A phenylalanine on one of the target's helices offers its aromatic ring to an approaching binder, with methionine, isoleucine and tyrosine nearby and charged residues in the surrounding loops. The target is a PTS EIIB type-4 domain-containing protein from Enterococcus, possibly just one domain of it, and the binder is an 82-residue minibinder. Every structure and every change in binding described here comes from computation, not experiment.

Target sequence: MGNIKLVRIDSRLIHGQVITKWIPITGSKTVIIIDDELYKDDFMGQIYASAAPKGVKCSILSVNEAIKRLQEDRLSEGNTMILFQDIENCYQAFKKGFTFNDLQLGELPKKGERINVFKAISFDLSEALKLKEISDSGVDVVLQPVPELSKTKLEKVLKQFKL

Starting binder: PDSDYPKRVIKAFRILVEIFEDHLEYQKDGPGFNIDKFKSMLDFLFGYYDEIAASGYKDEFLEELKELKAELESLLERLEKQ

A model of the two together, with the target as the first chain:
Amino acid sequence: MGNIKLVRIDSRLIHGQVITKWIPITGSKTVIIIDDELYKDDFMGQIYASAAPKGVKCSILSVNEAIKRLQEDRLSEGNTMILFQDIENCYQAFKKGFTFNDLQLGELPKKGERINVFKAISFDLSEALKLKEISDSGVDVVLQPVPELSKTKLEKVLKQFKL
Amino acid sequence: PDSDYPKRVIKAFRILVEIFEDHLEYQKDGPGFNIDKFKSMLDFLFGYYDEIAASGYKDEFLEELKELKAELESLLERLEKQ
Repeated sequence: MGNIKLVRIDSRLIHGQVITKWIPITGSKTVIIIDDELYKDDFMGQIYASAAPKGVKCSILSVNEAIKRLQEDRLSEGNTMILFQDIENCYQAFKKGFTFNDLQLGELPKKGERINVFKAISFDLSEALKLKEISDSGVDVVLQPVPELSKTKLEKVLKQFKL
Repeated sequence: PDSDYPKRVIKAFRILVEIFEDHLEYQKDGPGFNIDKFKSMLDFLFGYYDEIAASGYKDEFLEELKELKAELESLLERLEKQ
């Protein structure tokens, strides 16, 4: 049995900041990427999972498999980090019953109708509403692209959407 | 499935190069680089060579290979110093 130390949304999944900062800070032994599309695509899934450094196990799970393991108390193994590639993936997991107490927003690039709300973090109104629903359920949602920056509460940036 | 495989392999190759560069740039501050996993992923990508050559993406693949060769040589040099 392990402990979930971080649930993060990061468009690059496992990359330099995760490798050098977040994995060491959390003492993560395991990284779990929850992503239905990568779960189905063994080819791309293997490429993304290969970013895990030596001594860190990376698994890619579907939302349904992640929920099943959570309910059976076998999702985490040692200190565990959960990664979602985007807000939509996290929201779909949330709506299907994947539970977590905290959510950290990392890098999300500006594209489409997204607004840059804080540093390297951008999202649009539709994404803001999904994050608000997650936050309203009791999840502590913060923006923190790098550990050197103070956490910014979601409510502070939702003002940009008049939420 | 006509041109999708070669394009996906080229994209995967670029992602792998970025992962390698991230490890080189940040390795002193974090967990060590997993050379065995990296080599395994190279073998996996090379398994698609014949398909890429038939697709008309051979030149793009060879350019990525040249970049990877240079990065691999740099990595091996660093690892020999450790």

That phenylalanine is the target's F43. In the starting model, the binder surrounds it with V9 and A12 from helix 1 and F44, L45 and Y48 from helix 2. The binder's R8 and D22 form salt bridges with the target's D41 and R12, and the loop between its helices reaches the target's T20, P53 and K54. Each round mutates the best design so far, called the incumbent, and is judged against it. All mutations are in the binder.

Does F44->Y undermine what the incumbent already does well against the target? No, it is predicted to keep pace, and the starting design stays. On helix 2, either ring rests against the target's F43. Tyrosine adds a hydroxyl but gains no contact, which probably explains the tie.

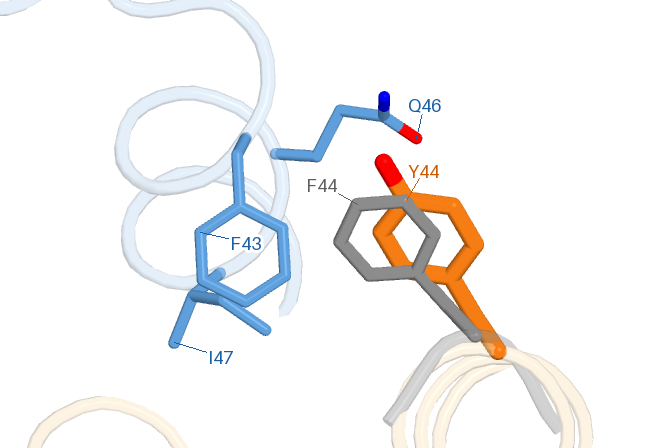
F44->Y beside the target's F43, Q46 and I47, with the old side chain gray, the new one orange and target residues blue. Here and below, any dashes link polar atoms that lie close in one sampled model; some don't hold up in repeat predictions, and the text doesn't count them.

Is it true that I15->R + P31->Y would impair recognition of the target? True, the prediction is worse, and the pair is dropped. The binder's I15, on helix 1, lay against the target's I47 and Y48, while P31 in the loop touched the target's I19 and P53. The variant cannot be placed reliably, so its contacts are unknown. A charge on a greasy patch and a bulky replacement for a rigid proline are both plausible causes.

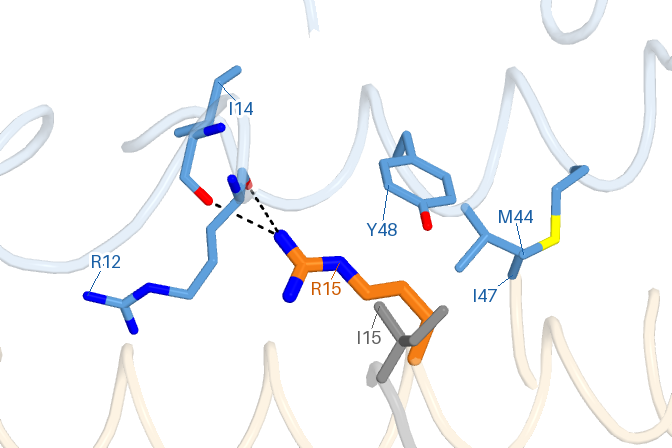
I15->R near the target's M44, I47 and Y48.

Suppose we introduce L16->Q + F38->R + F44->I: what happens to binding? Predicted binding increases, and this becomes the incumbent. L16 on helix 1 only grazed the target's I47 and S50, whereas Q16 hydrogen-bonds to the I47 backbone and to S50. F38 on helix 2 had no lasting target contact, whereas R38 hydrogen-bonds to the S50 backbone. I44 gives up the contact with F43 and just brushes the target's Q46.

Elsewhere, the binder's E18 gains a salt bridge with the target's R12, and some packing in and beside the binder's loop is lost. The new hydrogen bonds are an attractive explanation, since they satisfy polar groups that leucine and phenylalanine cannot, but the three mutations share the credit.

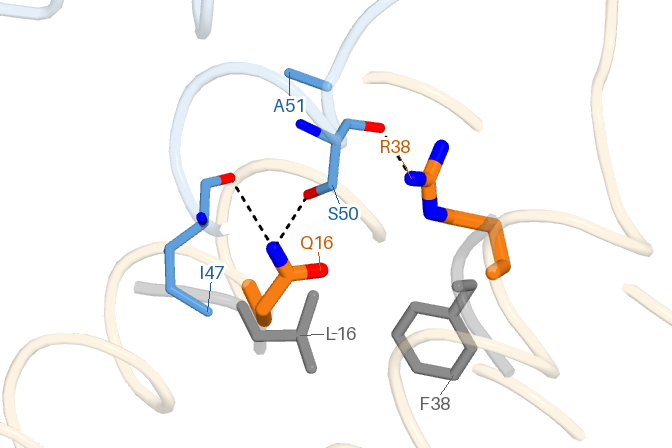
L16->Q + F38->R around the target's I47, S50 and A51.

Does the K11->Y + E18->A variant gain or lose affinity for the target? It loses a great deal of predicted affinity and is set aside. Both positions are on helix 1, where K11 leaned on the target's M44, and E18 paired with its R12 and hydrogen-bonded to its H15. No dependable arrangement emerges for the variant. Alanine cannot make those polar bonds, though the bulky tyrosine could also be responsible.

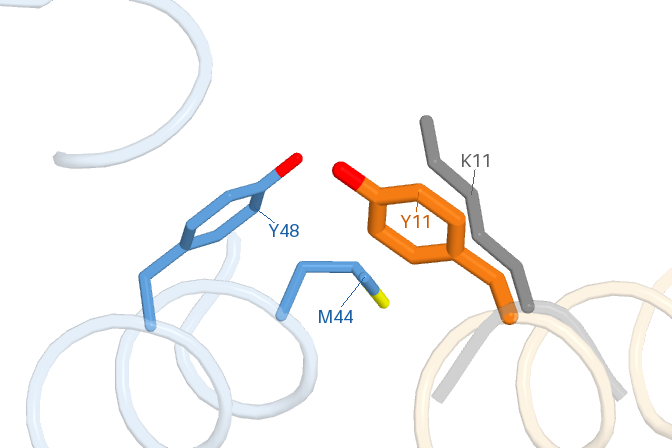
K11->Y by the target's M44 and Y48, with the variant laid onto the earlier design's pose.

Does the binder hold the target better with I15->L + M41->A? No, worse in the prediction, so the incumbent stands. Leucine keeps the contacts isoleucine had with the target's H15, I47 and Y48. On helix 2, however, M41 lay against the target's I47, and alanine merely skims S50. The binder's A12 also loses hold of I47. Thinner cover over that hydrophobic residue may be the cost, although neither mutation is tested alone.

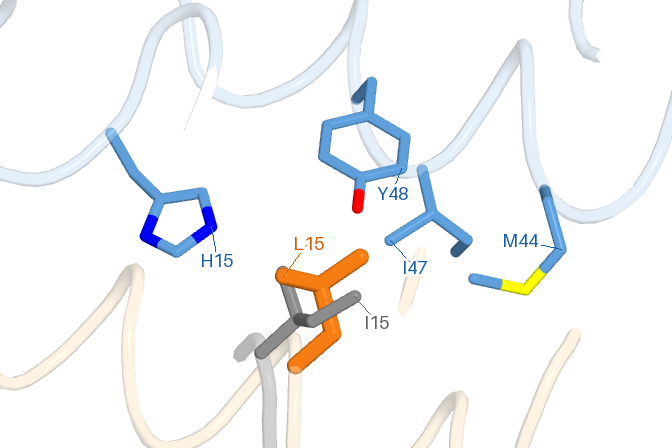
I15->L among the target's H15, M44, I47 and Y48.

Is R8->H + G32->N worth making? Probably not: binding is predicted to fall sharply, and neither is kept. R8 on helix 1 formed a salt bridge with the target's D41 and rested on F43, while G32 in the loop hardly reached the target's P53 and K54. The variant's placement is uncertain. Histidine is shorter than arginine and mostly uncharged, and replacing glycine can strain a turn, so this round cannot separate the two.

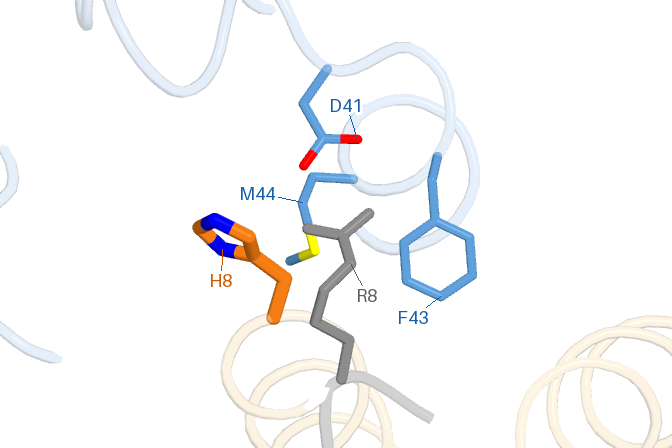
R8->H near the target's D41, F43 and M44.

Does I15->F + K37->Q undermine the incumbent's hold on the target? Yes, in the model it does, and the pair is discarded. F15 still meets the target's I47 and Y48 but trades H15 for A51. K37 on helix 2 lay on the target's S50 and hydrogen-bonded to the A52 backbone, while glutamine scarcely reaches either. The binder's P31 regains its contacts, but its I19 loses the target's H15. Either crowding by the ring or the lost lysine bond could account for the decline.

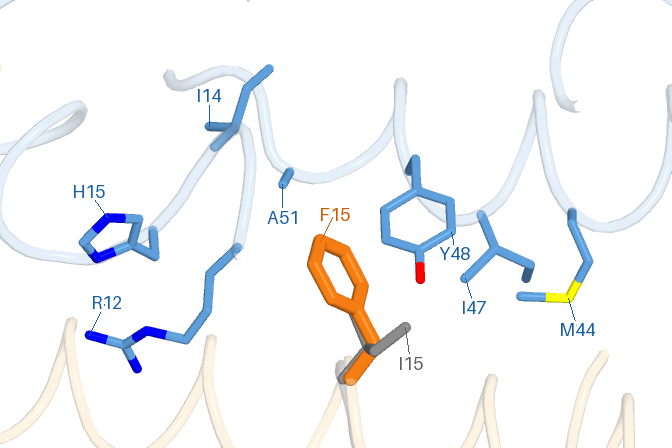
I15->F among the target's H15, I47, Y48 and A51.

Is it true that R8->H alone would impair recognition? True, predicted recognition is greatly impaired, and arginine stays. The contacts with the target's D41 and F43 give way to a complex with no trustworthy pose. Histidine is thus enough for a large loss without any change to the loop, probably because it lacks the reach and charge to pair with D41.

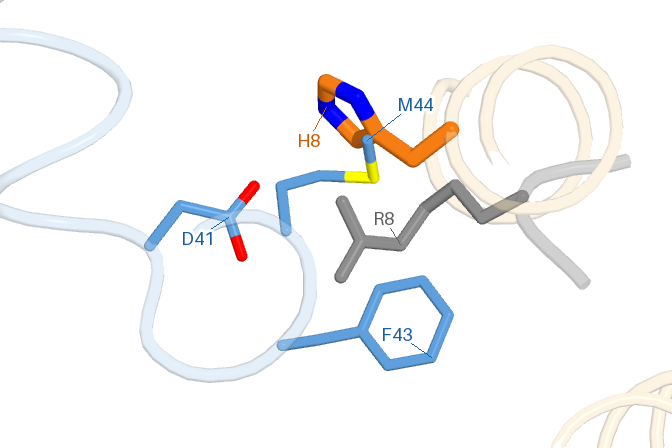
R8->H on its own, with the target's D41, F43 and M44.

What happens to binding if we introduce R8->H + F33->I + K37->A? Predicted binding decreases, and the incumbent remains. This time there are contacts to read: H8 lies against the target's F43 and M44, with no salt bridge to D41. Loop position 33 has no persistent target contact before or after, and A37 loses the lysine's bond to the target's A52 backbone. The binder's P31 picks up P53 and its R38 picks up S50, but the contacts do not clearly explain why the fall is milder than with histidine alone.

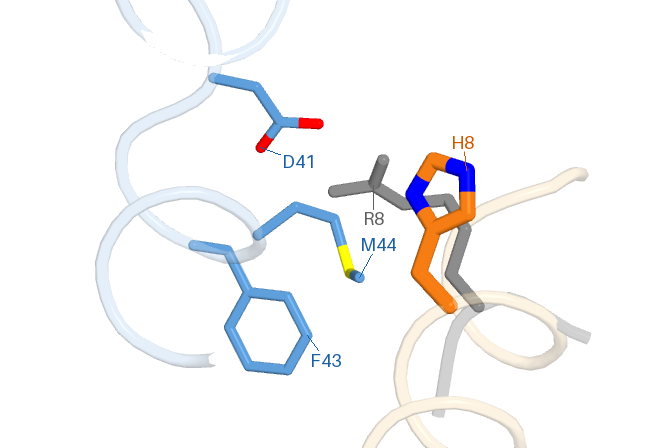
R8->H from the triple mutant, beside the target's D41, F43 and M44.

Does the I19->E variant gain or lose affinity? Its computed affinity drops steeply, and it goes no further. The binder's I19, on helix 1, sat against the target's H15 and A51, and with glutamate no reliable complex is found. Burying a carboxylate means stripping away its water, and this spot probably offers too little in return.

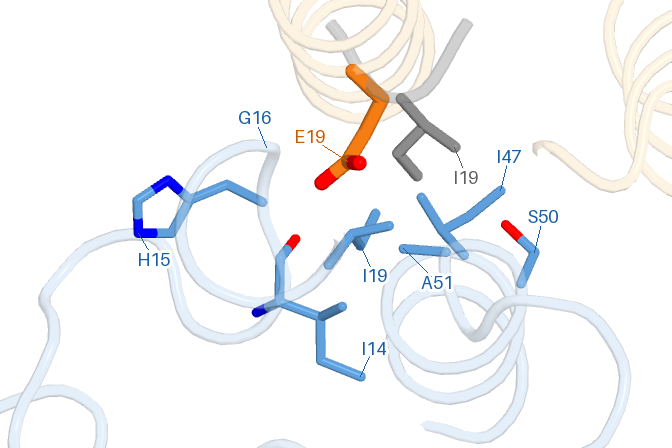
The binder's I19->E near the target's H15, G16, I47 and A51.

Does the binder do better with R8->S + L45->R? No, it is predicted to bind far worse, and both are rejected. Serine cannot reproduce arginine's salt bridge with the target's D41. L45 on helix 2 only lightly touched the target's I47, but arginine there would bring charge toward a hydrophobic surface. The variant has no convincing placement, and either change may contribute.

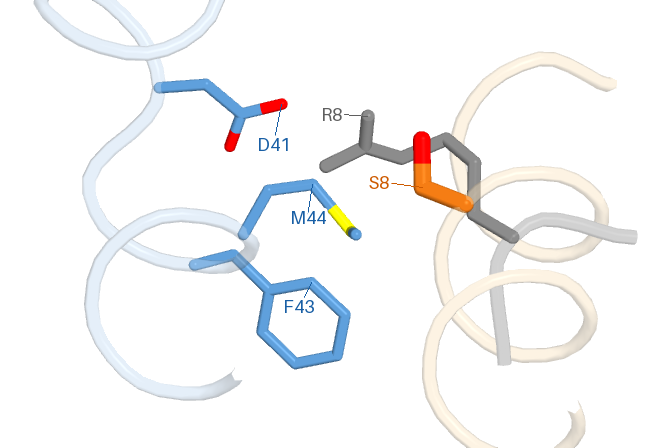
R8->S near the target's D41, F43 and M44.

Is I44->Y worth making? Probably, yes: a gain in binding is predicted, and it becomes the incumbent. Isoleucine only brushed the target's Q46, whereas tyrosine lies against both Q46 and F43. The binder's L45 also settles onto F43 and I47, and its Y26 onto the target's I19. Tyrosine merely tied with phenylalanine in the first round, so the benefit seems to come from restoring an aromatic ring more than from adding a hydroxyl.

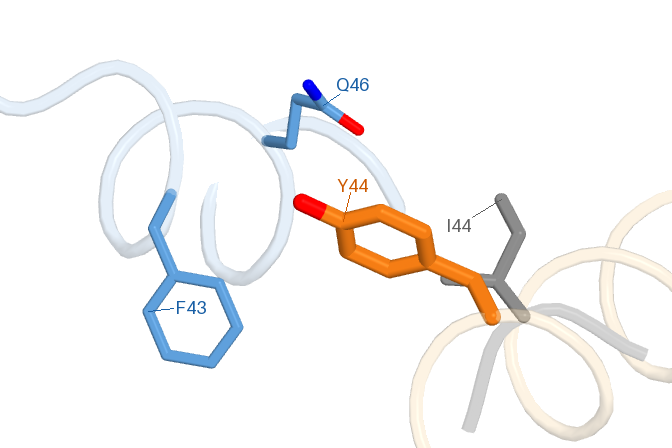
I44->Y beside the target's F43 and Q46.

Does A12->G + I15->V undermine what the incumbent does well? No, it is predicted to build on it, and both are carried forward. These mutations trim helix 1. A12 rested on the target's F43 and I47, which glycine only grazes, while V15 retains the contacts with I47 and Y48.

Elsewhere the binder's N34 gains the target's K54, and its R38 and M41 gain contacts with S50, though its H23 loses a hydrogen bond to the A51 backbone and its Y26 leaves P53. Smaller side chains may let the binder seat itself differently, but neither mutation can be credited alone.

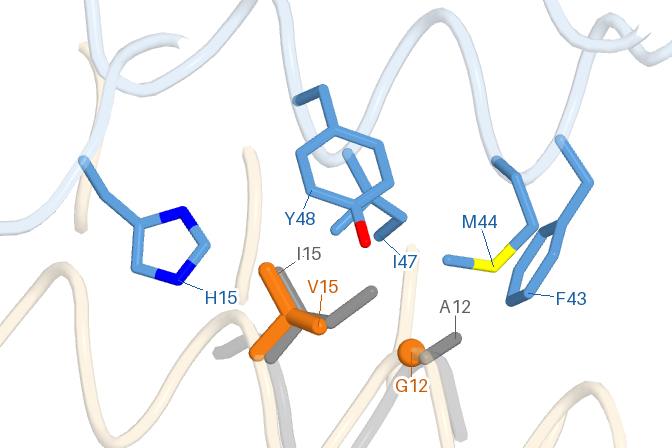
A12->G + I15->V facing the target's F43, M44, I47 and Y48.

Is it true that E18->G + Y48->V would impair recognition? True, modelled recognition suffers, and the incumbent is unchanged. The binder's E18 hydrogen-bonded to the target's H15 and lay against it, but glycine makes only faint contact. At position 48 on helix 2, valine still touches F43 as tyrosine did. The binder's D22 gains a salt bridge with the target's R12, while its Y26 loses the target's I19. The missing glutamate is a reasonable suspect, though both new residues also tend to weaken helices.

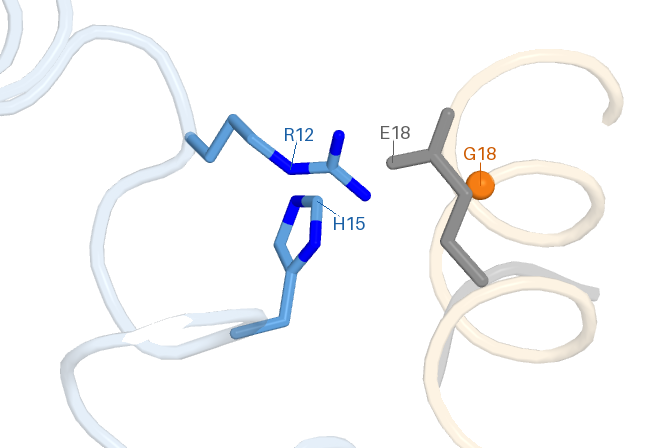
E18->G near the target's R12 and H15.

Suppose we introduce Y48->K + I52->A: what happens to binding? It increases in the prediction, making this the incumbent. The binder's K48 keeps the contact with the target's F43, as lysine's long hydrocarbon stem allows. Position 52, further along helix 2, has no stable target contact either way. The binder's Y26 gains the target's G16, and its I19 loses H15. These small shifts do not explain the improvement.

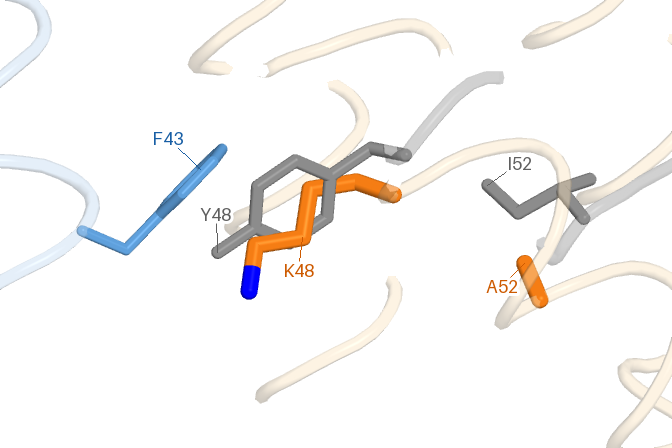
Y48->K + I52->A, with the target's F43.

Does the F13->L + D36->E variant gain or lose affinity? It is predicted to lose heavily and is not adopted. Neither position 13 on helix 1 nor position 36 on helix 2 holds the target, before or after. Yet the binder's Q16 loses its packing on I47 and its hydrogen bonds to the I47 backbone and S50. New contacts from the binder's R8, K11 and Y26 to the target's F43, Y48 and Q17 apparently do not compensate. The mutations may alter how the binder's helices sit together, displacing Q16 indirectly.

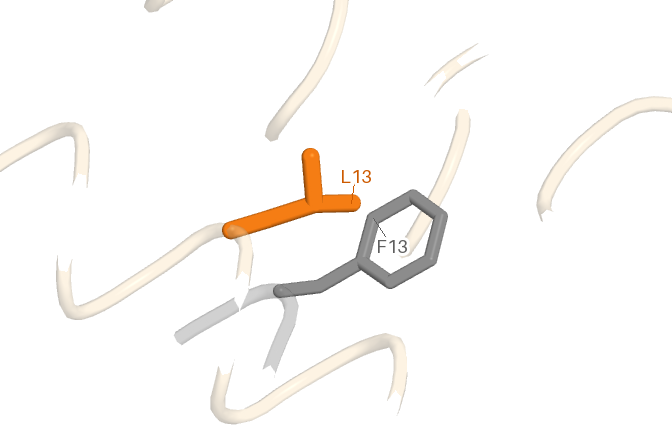
F13->L, with no target residue close enough to be drawn.

The best design overall is the incumbent from round 15, carrying A12->G + I15->V + L16->Q + F38->R + F44->Y + Y48->K + I52->A. It is predicted to bind far better than the start, and its interface is modelled with confidence.

Final binder: PDSDYPKRVIKGFRVQVEIFEDHLEYQKDGPGFNIDKRKSMLDYLFGKYDEAAASGYKDEFLEELKELKAELESLLERLEKQ

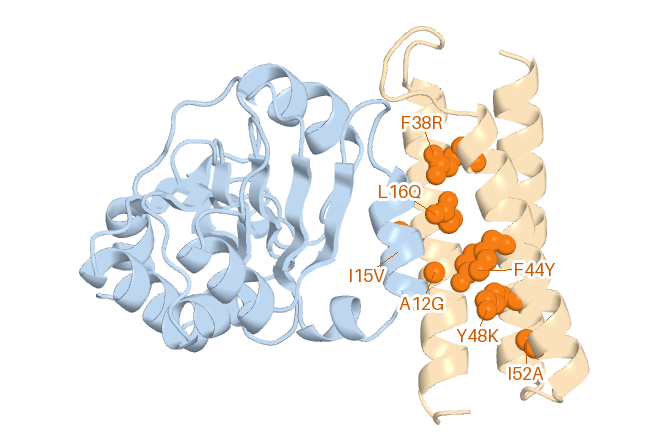
The whole final complex, with the target pale blue, the binder pale orange and side chains that differ from the start as orange spheres.

For this target, the predictions favor a hydrophobic center bordered by well-placed polar groups. The target's F43 is best served by an aromatic ring at binder position 44, supported by V9, L45 and the stem of K48. Its I47, Y48 and A51 suit aliphatic side chains at binder positions 15, 19 and 41. Valine at 15 does well alongside glycine at 12, while leucine, phenylalanine and arginine at 15 appear only in losing combinations.

Around that center, the predictions favor arginine at binder position 8 for the target's D41, and hydrogen-bonding Q16 and R38 for its S50 and the nearby backbone. The binder's D22 pairs with the target's R12 in the final model, and Y26 covers the target's G16, I19 and T20. The clearest things to avoid, each tested alone, are histidine at 8 and glutamate at 19. Combined mutations also argue for keeping E18, K37 and M41, and for caution at positions such as 13 and 36, where changes may disturb the interface without touching the target.